The target is lysine–tRNA ligase from a Chloroflexota bacterium, possibly a single domain of it: MPAEAADLHADQRRFLARLADRVRSAAGAPDSGDDWQSLIFDIARAEDVPPRRAFEAIYLAFLGRPNGPRAGWLLASLDRGFVRERAWEASGWTAAGPPERLPVGG

The starting binder is a nanobody (VHH) of 117 residues: QVQLQESGGGLVQPGGSLRLSCAASGFTASKYEMRWYRQAPGEEREFVAFIIGILATTNYADSVKGRFTISRDNGKNTLYLQMNSLKPEDTAVYFCVAILGPRRISWGQGTQVTVSS

Modelled complex:
Amino acid sequence: MPAEAADLHADQRRFLARLADRVRSAAGAPDSGDDWQSLIFDIARAEDVPPRRAFEAIYLAFLGRPNGPRAGWLLASLDRGFVRERAWEASGWTAAGPPERLPVGG
Amino acid sequence: QVQLQESGGGLVQPGGSLRLSCAASGFTASKYEMRWYRQAPGEEREFVAFIIGILATTNYADSVKGRFTISRDNGKNTLYLQMNSLKPEDTAVYFCVAILGPRRISWGQGTQVTVSS
């Protein structure tokens, strides 16, 4: 299912781009679930994105649905390179949909 | 070297069960999104299920929901697909897939599942 029309909006794509950028820097790379949670809130505040919409962006990018477990813990359980690359890819999803790759489930 | 090796396929009667395994090496499977796909002859590859994250968040194609269970054993770096209440429509080659990154999608060789009287 393409995510473009129903799932991510421009503010959420901007949030994901900033997440990818912050994770790329070794000095800003979070470690624990709480570190990730704090980073999510910091980016949301800096980008003027309500936290609810920032969490939704993460769930859509990583789970293909608008809800999920605590976002900081989800990201903490994943490889940092994977997190960065998925967030960057999702930030580029447009009305035309995600790039031609394996679809996120369902 | 990233490698995925499926096993556990075979011939089974309708209503039967099989458990597929996928031994992963060269990476830590629990840190990535892992999927099962299947492909019936003449058809496109079809999503079956995924598992991601430490809480083992899962999702399933509607056609298998309630009958198939994706799981993993992190100690063995192994992904599983428990298939119950099998139907002839489930006949396909089943592939283990690791999503390592946007240009790093690794596929296993596949294991044949045949559901027939």

Numbering runs sequentially along each chain and follows no antibody scheme. The structures and outcomes below come from a model, so they are plausible predictions that no measurement has verified.

The site combines helical residues of the target, including L63, S77, F82, E85 and R86, with loop residues such as P69, L78, D79 and L102. The binder's CDR1 lies against target D79, F82 and R86, its CDR2 runs from target L63 to F82, and its CDR3 meets target F82, E85 and L102, the last with help from the framework. Each step makes replacements in the parent, the best design so far, and is compared with it. Replaced residues always belong to the binder.

## Step 1: L55T/I99M

L55 in CDR2 rests on target P69, while I99 in CDR3 lies against target F82 and L102. With L55T/I99M, computed binding goes down and the parent stays. The model cannot place the variant reliably. A small polar threonine and a flexible methionine may fit these nonpolar surfaces less well.

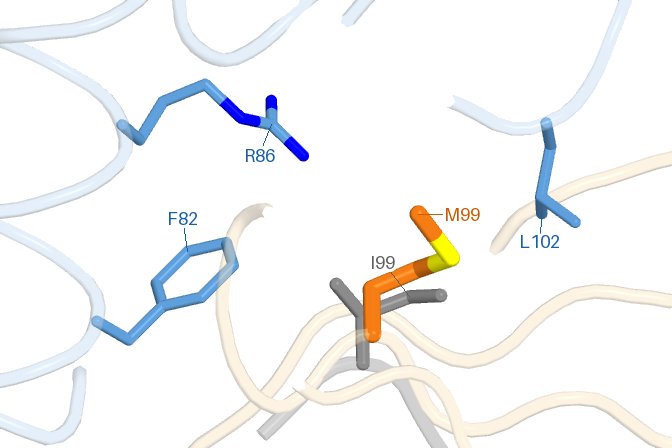
I99M beside target F82, R86 and L102, with the old side chain gray, the new one orange and target residues blue. The close-ups each come from a single predicted structure, whose polar contacts are dashed; the text counts only contacts that most of the models share.

## Step 2: G101W/P102Y

In CDR3, G101 grazes target F82 and E85, and P102 leans on that same glutamate. Computed binding goes down, so neither replacement is kept. The backbones of binder Y102 and R103 hydrogen-bond to target E85, but W101 hardly engages and I99 leaves target L102. The added bulk may displace the loop.

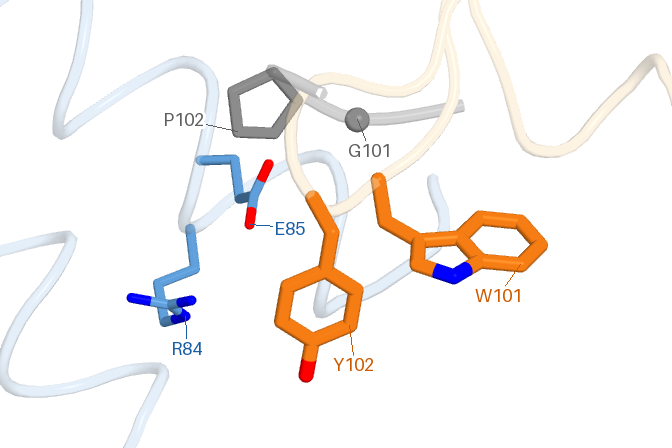
G101W/P102Y near target R84 and E85, with the old binder laid onto the new pose.

## Step 3: R35Y/I105L

R35 in CDR1 hydrogen-bonds to the backbone of target P103, though it sits near the like charge of target R86. I105 in CDR3 contacts target L102. The pair sends computed binding sharply down and is dropped. No dependable pose emerges; losing the hydrogen bond may outweigh any relief of repulsion.

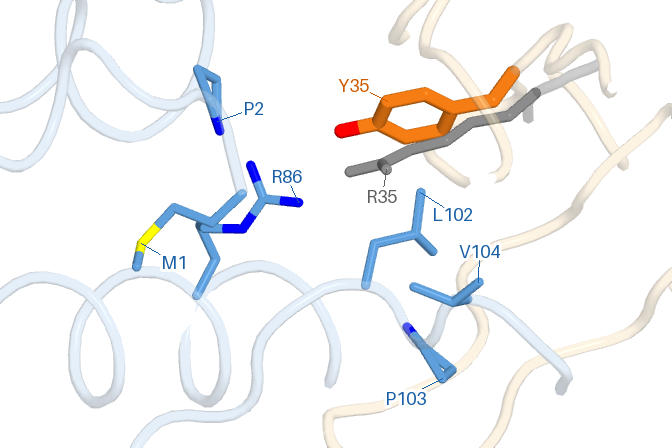
R35Y among target residues including R86, L102 and P103.

## Step 4: T58M/L100I

The backbone of T58 in CDR2 hydrogen-bonds to target R65, and L100 in CDR3 brushes target F82 and E85. Computed binding goes down, leaving the parent in place. The bond to R65 disappears, and binder I99 loses target F82. Both replacements may act by shifting the local backbone.

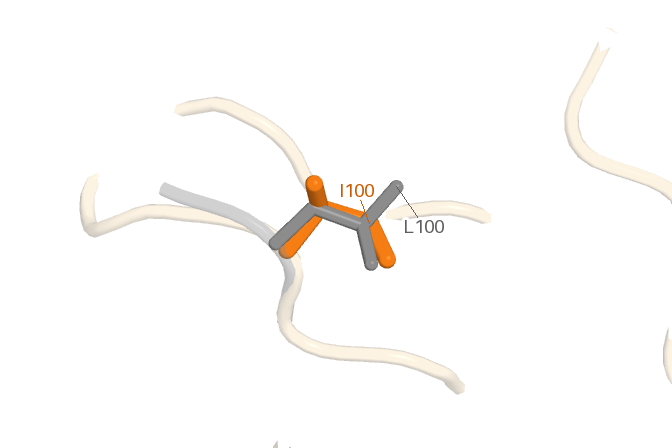
L100I, with no target residue near enough to be drawn.

## Step 5: P102H/R103Q

P102 sits against target E85, whereas its CDR3 neighbor R103 has no lasting contact. Computed binding goes up, and P102H/R103Q becomes the parent. H102 lies against target E85 and W88 and hydrogen-bonds to E85 through its backbone, which, unlike proline's, can donate a hydrogen. Binder Q103 makes no lasting contact either, so histidine is the likelier contributor. Tyrosine also made the backbone bond in step 2, suggesting that this bond alone does not ensure a gain.

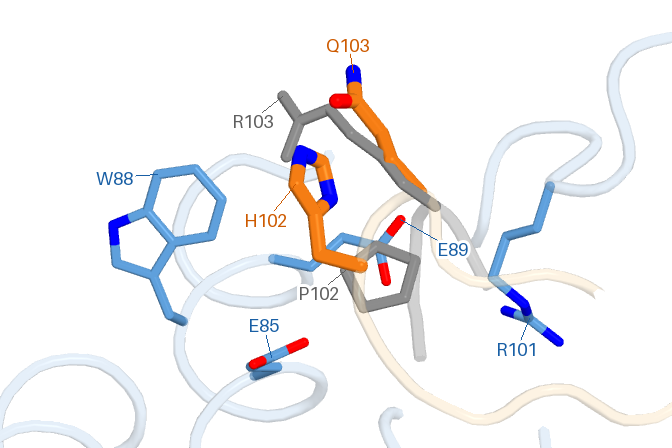
P102H/R103Q with target E85, W88, E89 and R101.

## Step 6: E33R/G53Q

E33 in CDR1 lies on target F82 and forms salt bridges with target R86 and R101. G53 in CDR2 only skims target S77 and L78. Here computed binding goes down steeply, and the parent stands. The variant's placement is uncertain. Charge reversal probably turns attraction into repulsion, and glutamine may crowd the space beside the target.

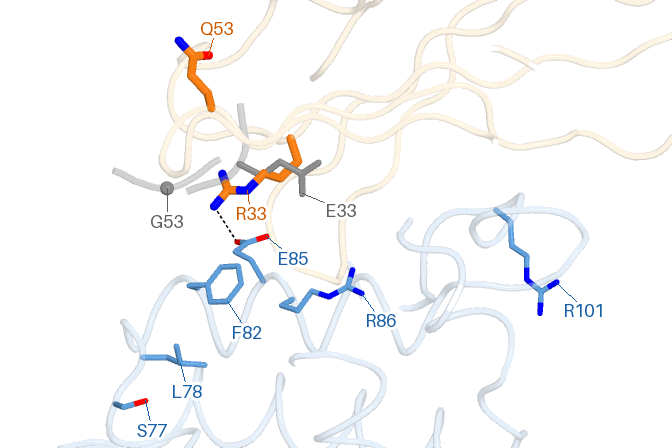
E33R/G53Q with target S77, L78, F82, R86 and R101.

## Step 7: Y32N/T57I

Y32 in CDR1 hydrogen-bonds to target D79 and covers both D79 and F82, while T57 in CDR2 touches target L63. Computed binding goes down, and both replacements are discarded. I57 adds target P69, binder I54 exchanges its hydrogen bond to target S77 for one between backbones, and binder I105 reaches target P103. N32, however, scarcely meets either former partner, so the missing tyrosine is the more likely cost.

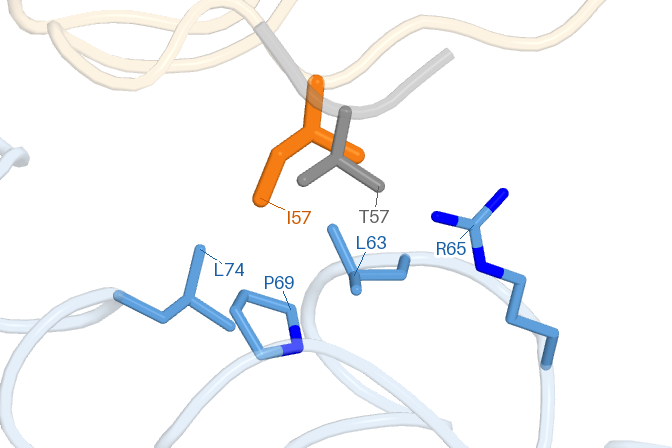
T57I beside target L63, R65, P69 and L74.

## Step 8: E33V/L100R

E33 pairs with target R86 and R101 and contacts target F82, which L100 just grazes. E33V/L100R takes computed binding far down, with no change of parent. The model finds no convincing arrangement. As in step 6, the binder loses an acid and gains a positive charge, which probably suits this arginine-bearing surface poorly.

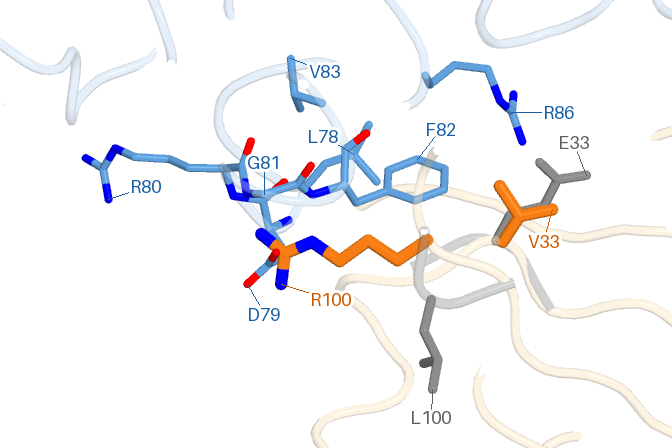
E33V/L100R near target D79, F82 and R86, with the variant laid onto the parent's pose.

## Step 9: R35Y/I99M

In this parent, R35 touches target L102 and lies near target R86 and R101, while I99 spans target F82 and L102. Computed binding goes down and the parent is retained. Y35 makes only glancing contacts, and M99 keeps L102 but loses F82. The lost packing seems to outweigh a new hydrogen bond from binder N59 to the target L63 backbone and a contact between binder W107 and target P103.

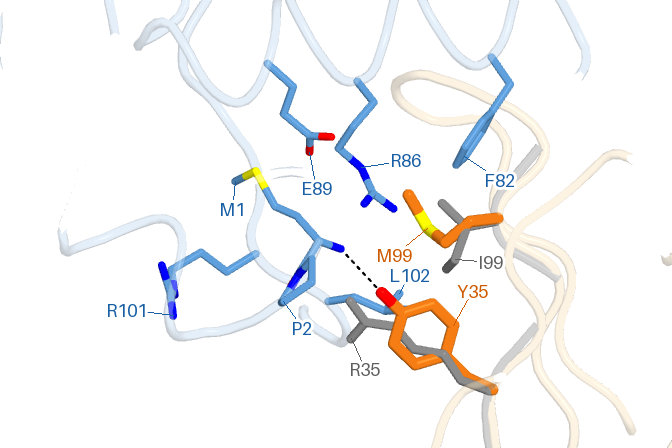
R35Y/I99M with target residues including F82, R86, R101 and L102.

## Step 10: K31R/I105F

K31 in CDR1 lies along target L78 and D79, joined to D79 by a hydrogen bond between backbones. I105 contacts target L102. Computed binding goes up, and both replacements pass into the new parent. R31 preserves the lysine's contacts and adds a hydrogen bond to the L78 backbone, as suits arginine's broad donor group. F105 has no stable partner here. The pose also shifts: binder F50 meets target P2, binder N59 bonds to the target L63 backbone, and binder Y37 leaves target L102. Arginine is therefore a plausible but unproven cause.

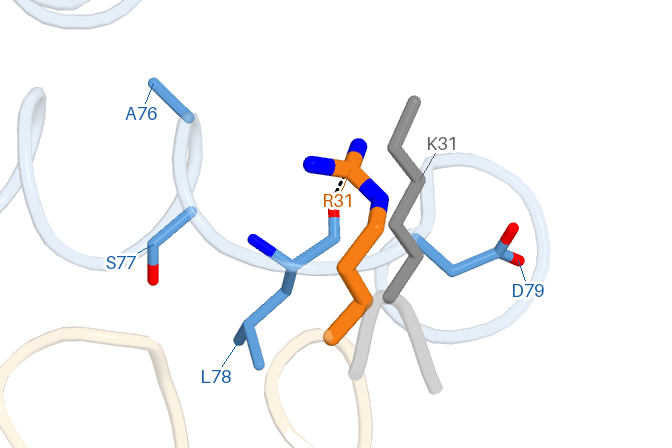
K31R beside target A76, S77, L78 and D79.

## Step 11: R31Y/Y32G

R31 hydrogen-bonds to the backbone at target L78 and D79, and Y32 engages target D79 and F82. Replacing both drives computed binding far down, so the parent remains. No trustworthy pose results. Tyrosine probably cannot reproduce arginine's bonding, and glycine leaves no side chain to cover F82.

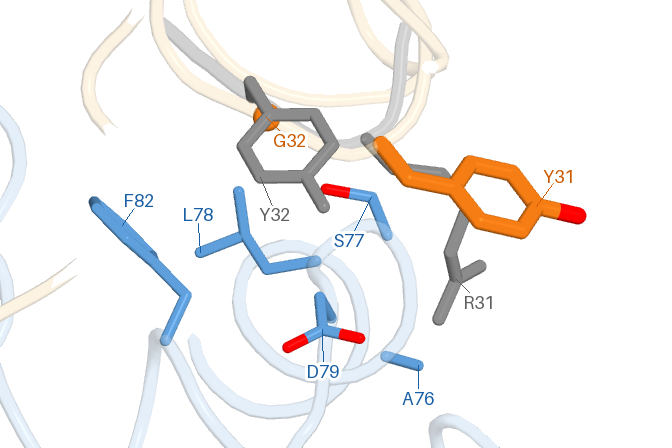
R31Y/Y32G with target A76, S77, L78, D79 and F82.

## Step 12: I54W/R104G

I54 in CDR2 rests on target S77 and hydrogen-bonds to it through the backbone. R104 in CDR3 forms a salt bridge with target E85. Computed binding goes down by a wide margin, and the pair is set aside. The model cannot settle on a pose. Tryptophan may be too bulky beside S77, while glycine removes the salt bridge and may loosen CDR3.

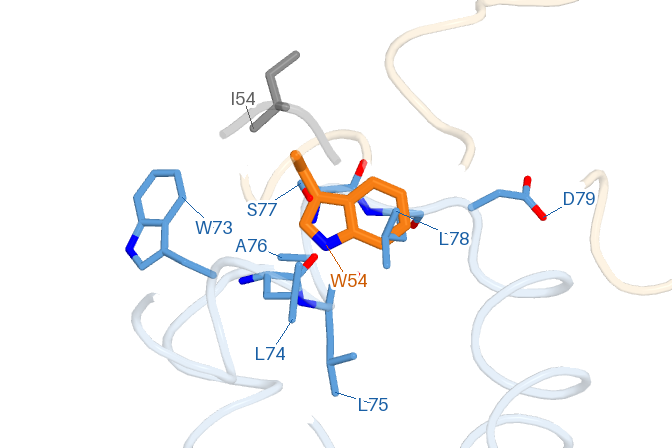
I54W near target W73, L74, S77 and L78, with the variant laid onto the parent's pose.

## Step 13: I52A/L100E

I52 in CDR2 nestles among target F62, L78 and F82, and L100 brushes F82. Again computed binding goes down heavily, and the parent is unchanged. The complex is poorly defined. Alanine would leave a gap in this hydrophobic cluster, and glutamate would put a charge at its edge.

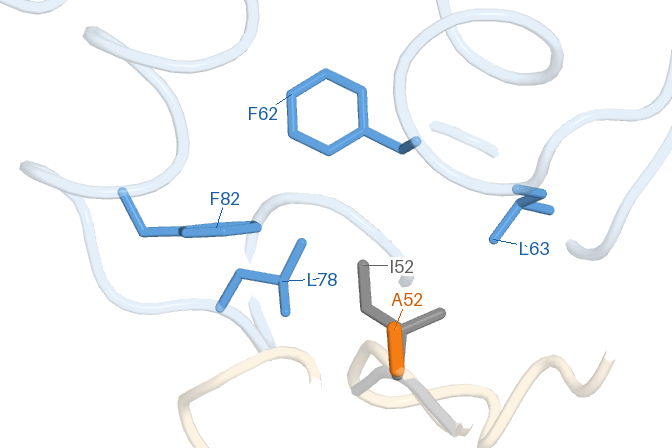
I52A with target F62, L63, L78 and F82, the variant laid onto the parent's pose.

## Step 14: L55R/G101H

L55 contacts target P69, and G101 passes lightly over target F82 and E85. With L55R/G101H, computed binding goes a long way down; neither is carried forward. No reliable pose is available to explain this, but arginine may suit the nonpolar proline poorly, and histidine may strain a loop built around glycine.

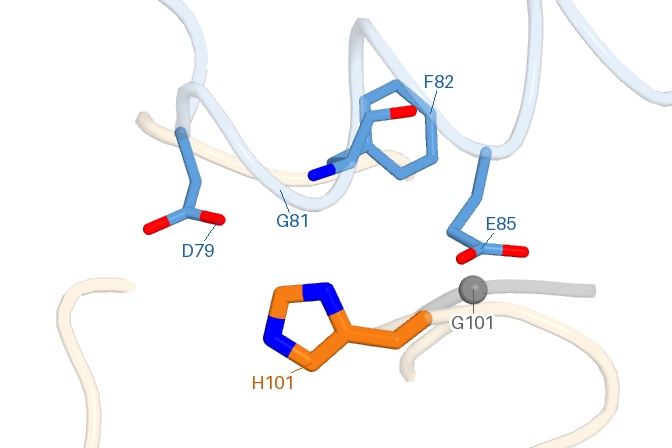
G101H near target D79, G81, F82 and E85.

## Step 15: R31W/Y32N

R31 holds target L78 and D79, and Y32 bridges target D79 and F82. Computed binding goes down markedly, and the parent is kept. The binder's position becomes uncertain. The fall is larger than with Y32N in step 7, suggesting a further cost from replacing R31, although the parent and accompanying replacement both differ.

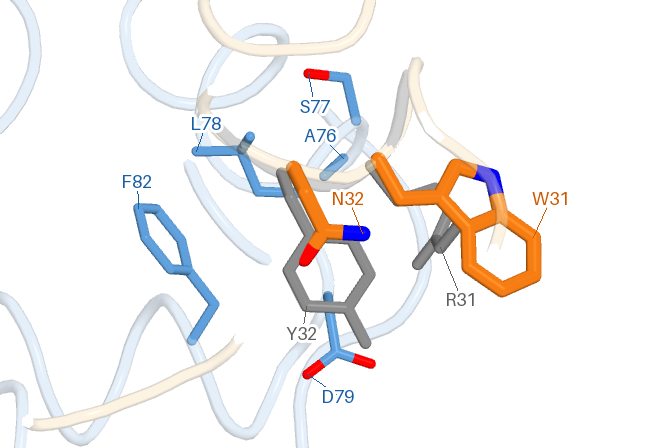
R31W/Y32N near target L78, D79 and F82, with the variant laid onto the parent's pose.

## Step 16: I54K/T57V

I54 has a contact and a backbone hydrogen bond with target S77, and T57 touches target L63. Computed binding goes up, making this variant the parent. K54 retains both interactions and adds a bond between its backbone and that of S77. V57, shaped like threonine but nonpolar, reaches both target L63 and P69. Elsewhere, binder R31 bonds to the target A76 backbone, binder L55 meets target W73, and binder Y37 regains target L102, while the F50 and N59 contacts gained in step 10 lapse. CDR2 probably seats more snugly. Since T57I in step 7 came with similar gains at P69 and S77, lysine may not be their source.

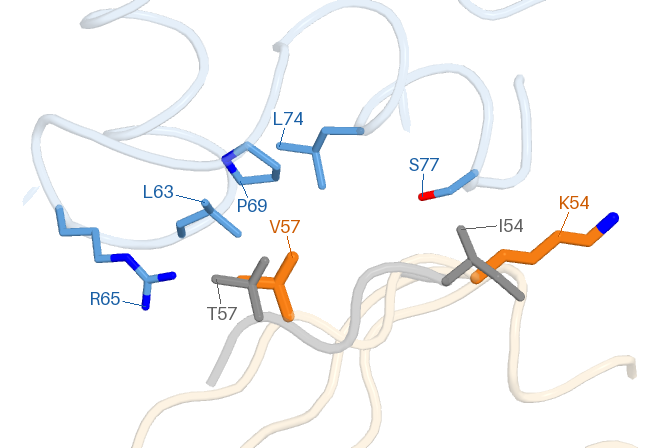
I54K/T57V with target L63, R65, P69, L74 and S77.

## Step 17: G101Y/R104Y

G101 skims target F82 and E85, and R104 is now only loosely in touch with E85. Computed binding goes down, so the parent holds. Y101 settles against E85, but Y104 finds no lasting partner. Binder Y37 and W107 lose target L102, and binder L55 loses target L74, suggesting that one local contact comes at the expense of the wider fit.

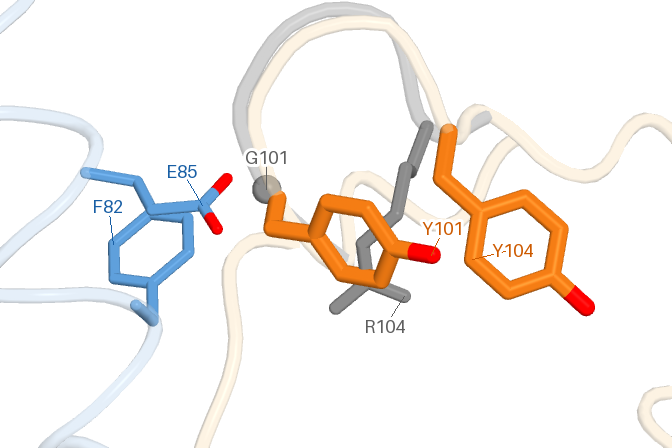
G101Y/R104Y beside target F82 and E85.

## Step 18: I52E/I99L

I52 lies against target L78 and F82, and I99 against target L102. A large change follows: computed binding goes down, and the variant is rejected. The model offers no secure pose. Burying glutamate among hydrophobic residues is the likelier penalty, though leucine's different branching may contribute.

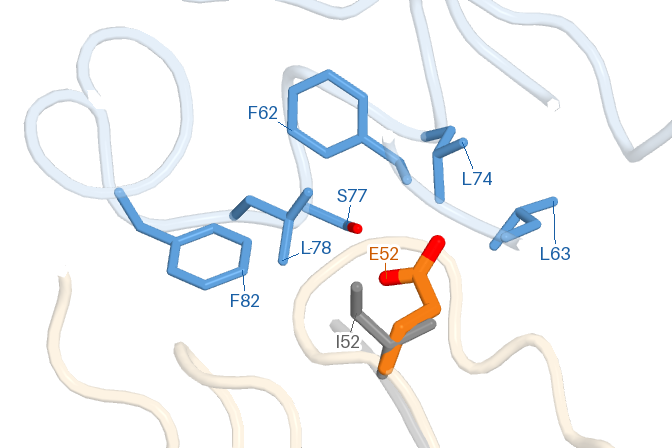
I52E near target F62, L63, L78 and F82, with the variant laid onto the parent's pose.

## Step 19: R35M/L55W

R35 now just brushes target L102, while L55 fits against target P69, W73 and L74. Computed binding goes down substantially, and the parent stays. M35 has no lasting contact, and W55 retains only W73. Binder R31 loses its bond to target A76, and binder K54 its backbone-to-backbone bond with target S77. The large ring may push CDR2 out of position.

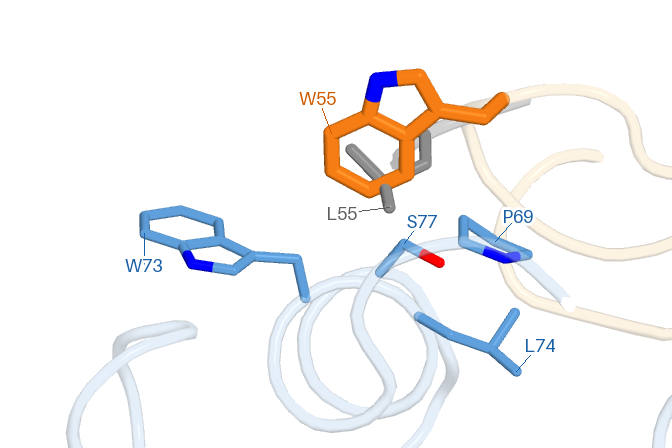
L55W with target P69, W73, L74 and S77.

## What the predictions favor

The best design is that of step 16, which carries K31R/I54K/T57V/P102H/R103Q/I105F. Its computed binding is far above that of the start, and its interface is modelled with confidence.

Its sequence is: QVQLQESGGGLVQPGGSLRLSCAASGFTASRYEMRWYRQAPGEEREFVAFIIGKLAVTNYADSVKGRFTISRDNGKNTLYLQMNSLKPEDTAVYFCVAILGHQRFSWGQGTQVTVSS

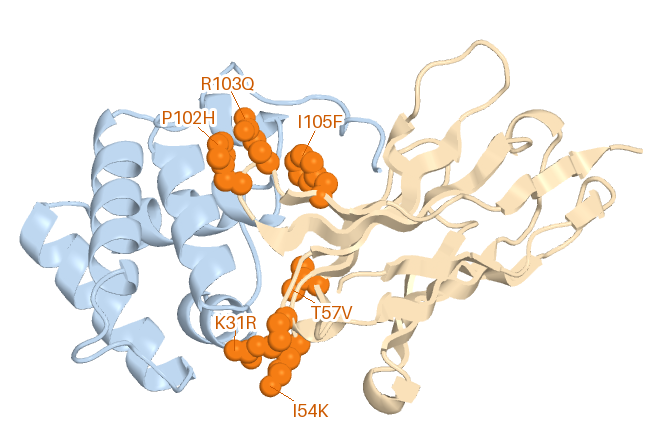
The whole final complex, with the target pale blue, the binder pale orange and side chains that differ from the start as orange spheres.

Because replacements came in pairs, each preference is an inference. In CDR1, the predictions favor arginine at 31 for bonding to the target backbone at A76 and L78, tyrosine at 32 against target D79 and F82, and an acid at 33 opposite target R86. In CDR2, they favor moderately sized aliphatic residues: I52 against target L78 and F82, L55 against target P69, W73 and L74, and V57 against target L63 and P69. Binder positions 54 and 58 supply backbone hydrogen bonds to target S77 and R65, with lysine accommodated at 54.

In CDR3, histidine at 102 suits target E85, W88 and E89, hydrogen-bonding to both acids in the final model. Target L102 is enclosed by the binder's nonpolar and aromatic Y37, V97, I99, F105 and W107, while framework E44 pairs with target R101.

The predictions argue against removing the binder's E33 or Y32, shrinking I52, placing charge at 52, 55 or 100, and putting large rings at 31, 54, 55 or 101. They also favor leaving binder R35 and I99 alone, since every variant altering either fares worse. Overall, they favor a binder that adds hydrogen bonds and close nonpolar contacts at the edges while preserving its fit around target D79, F82 and L102.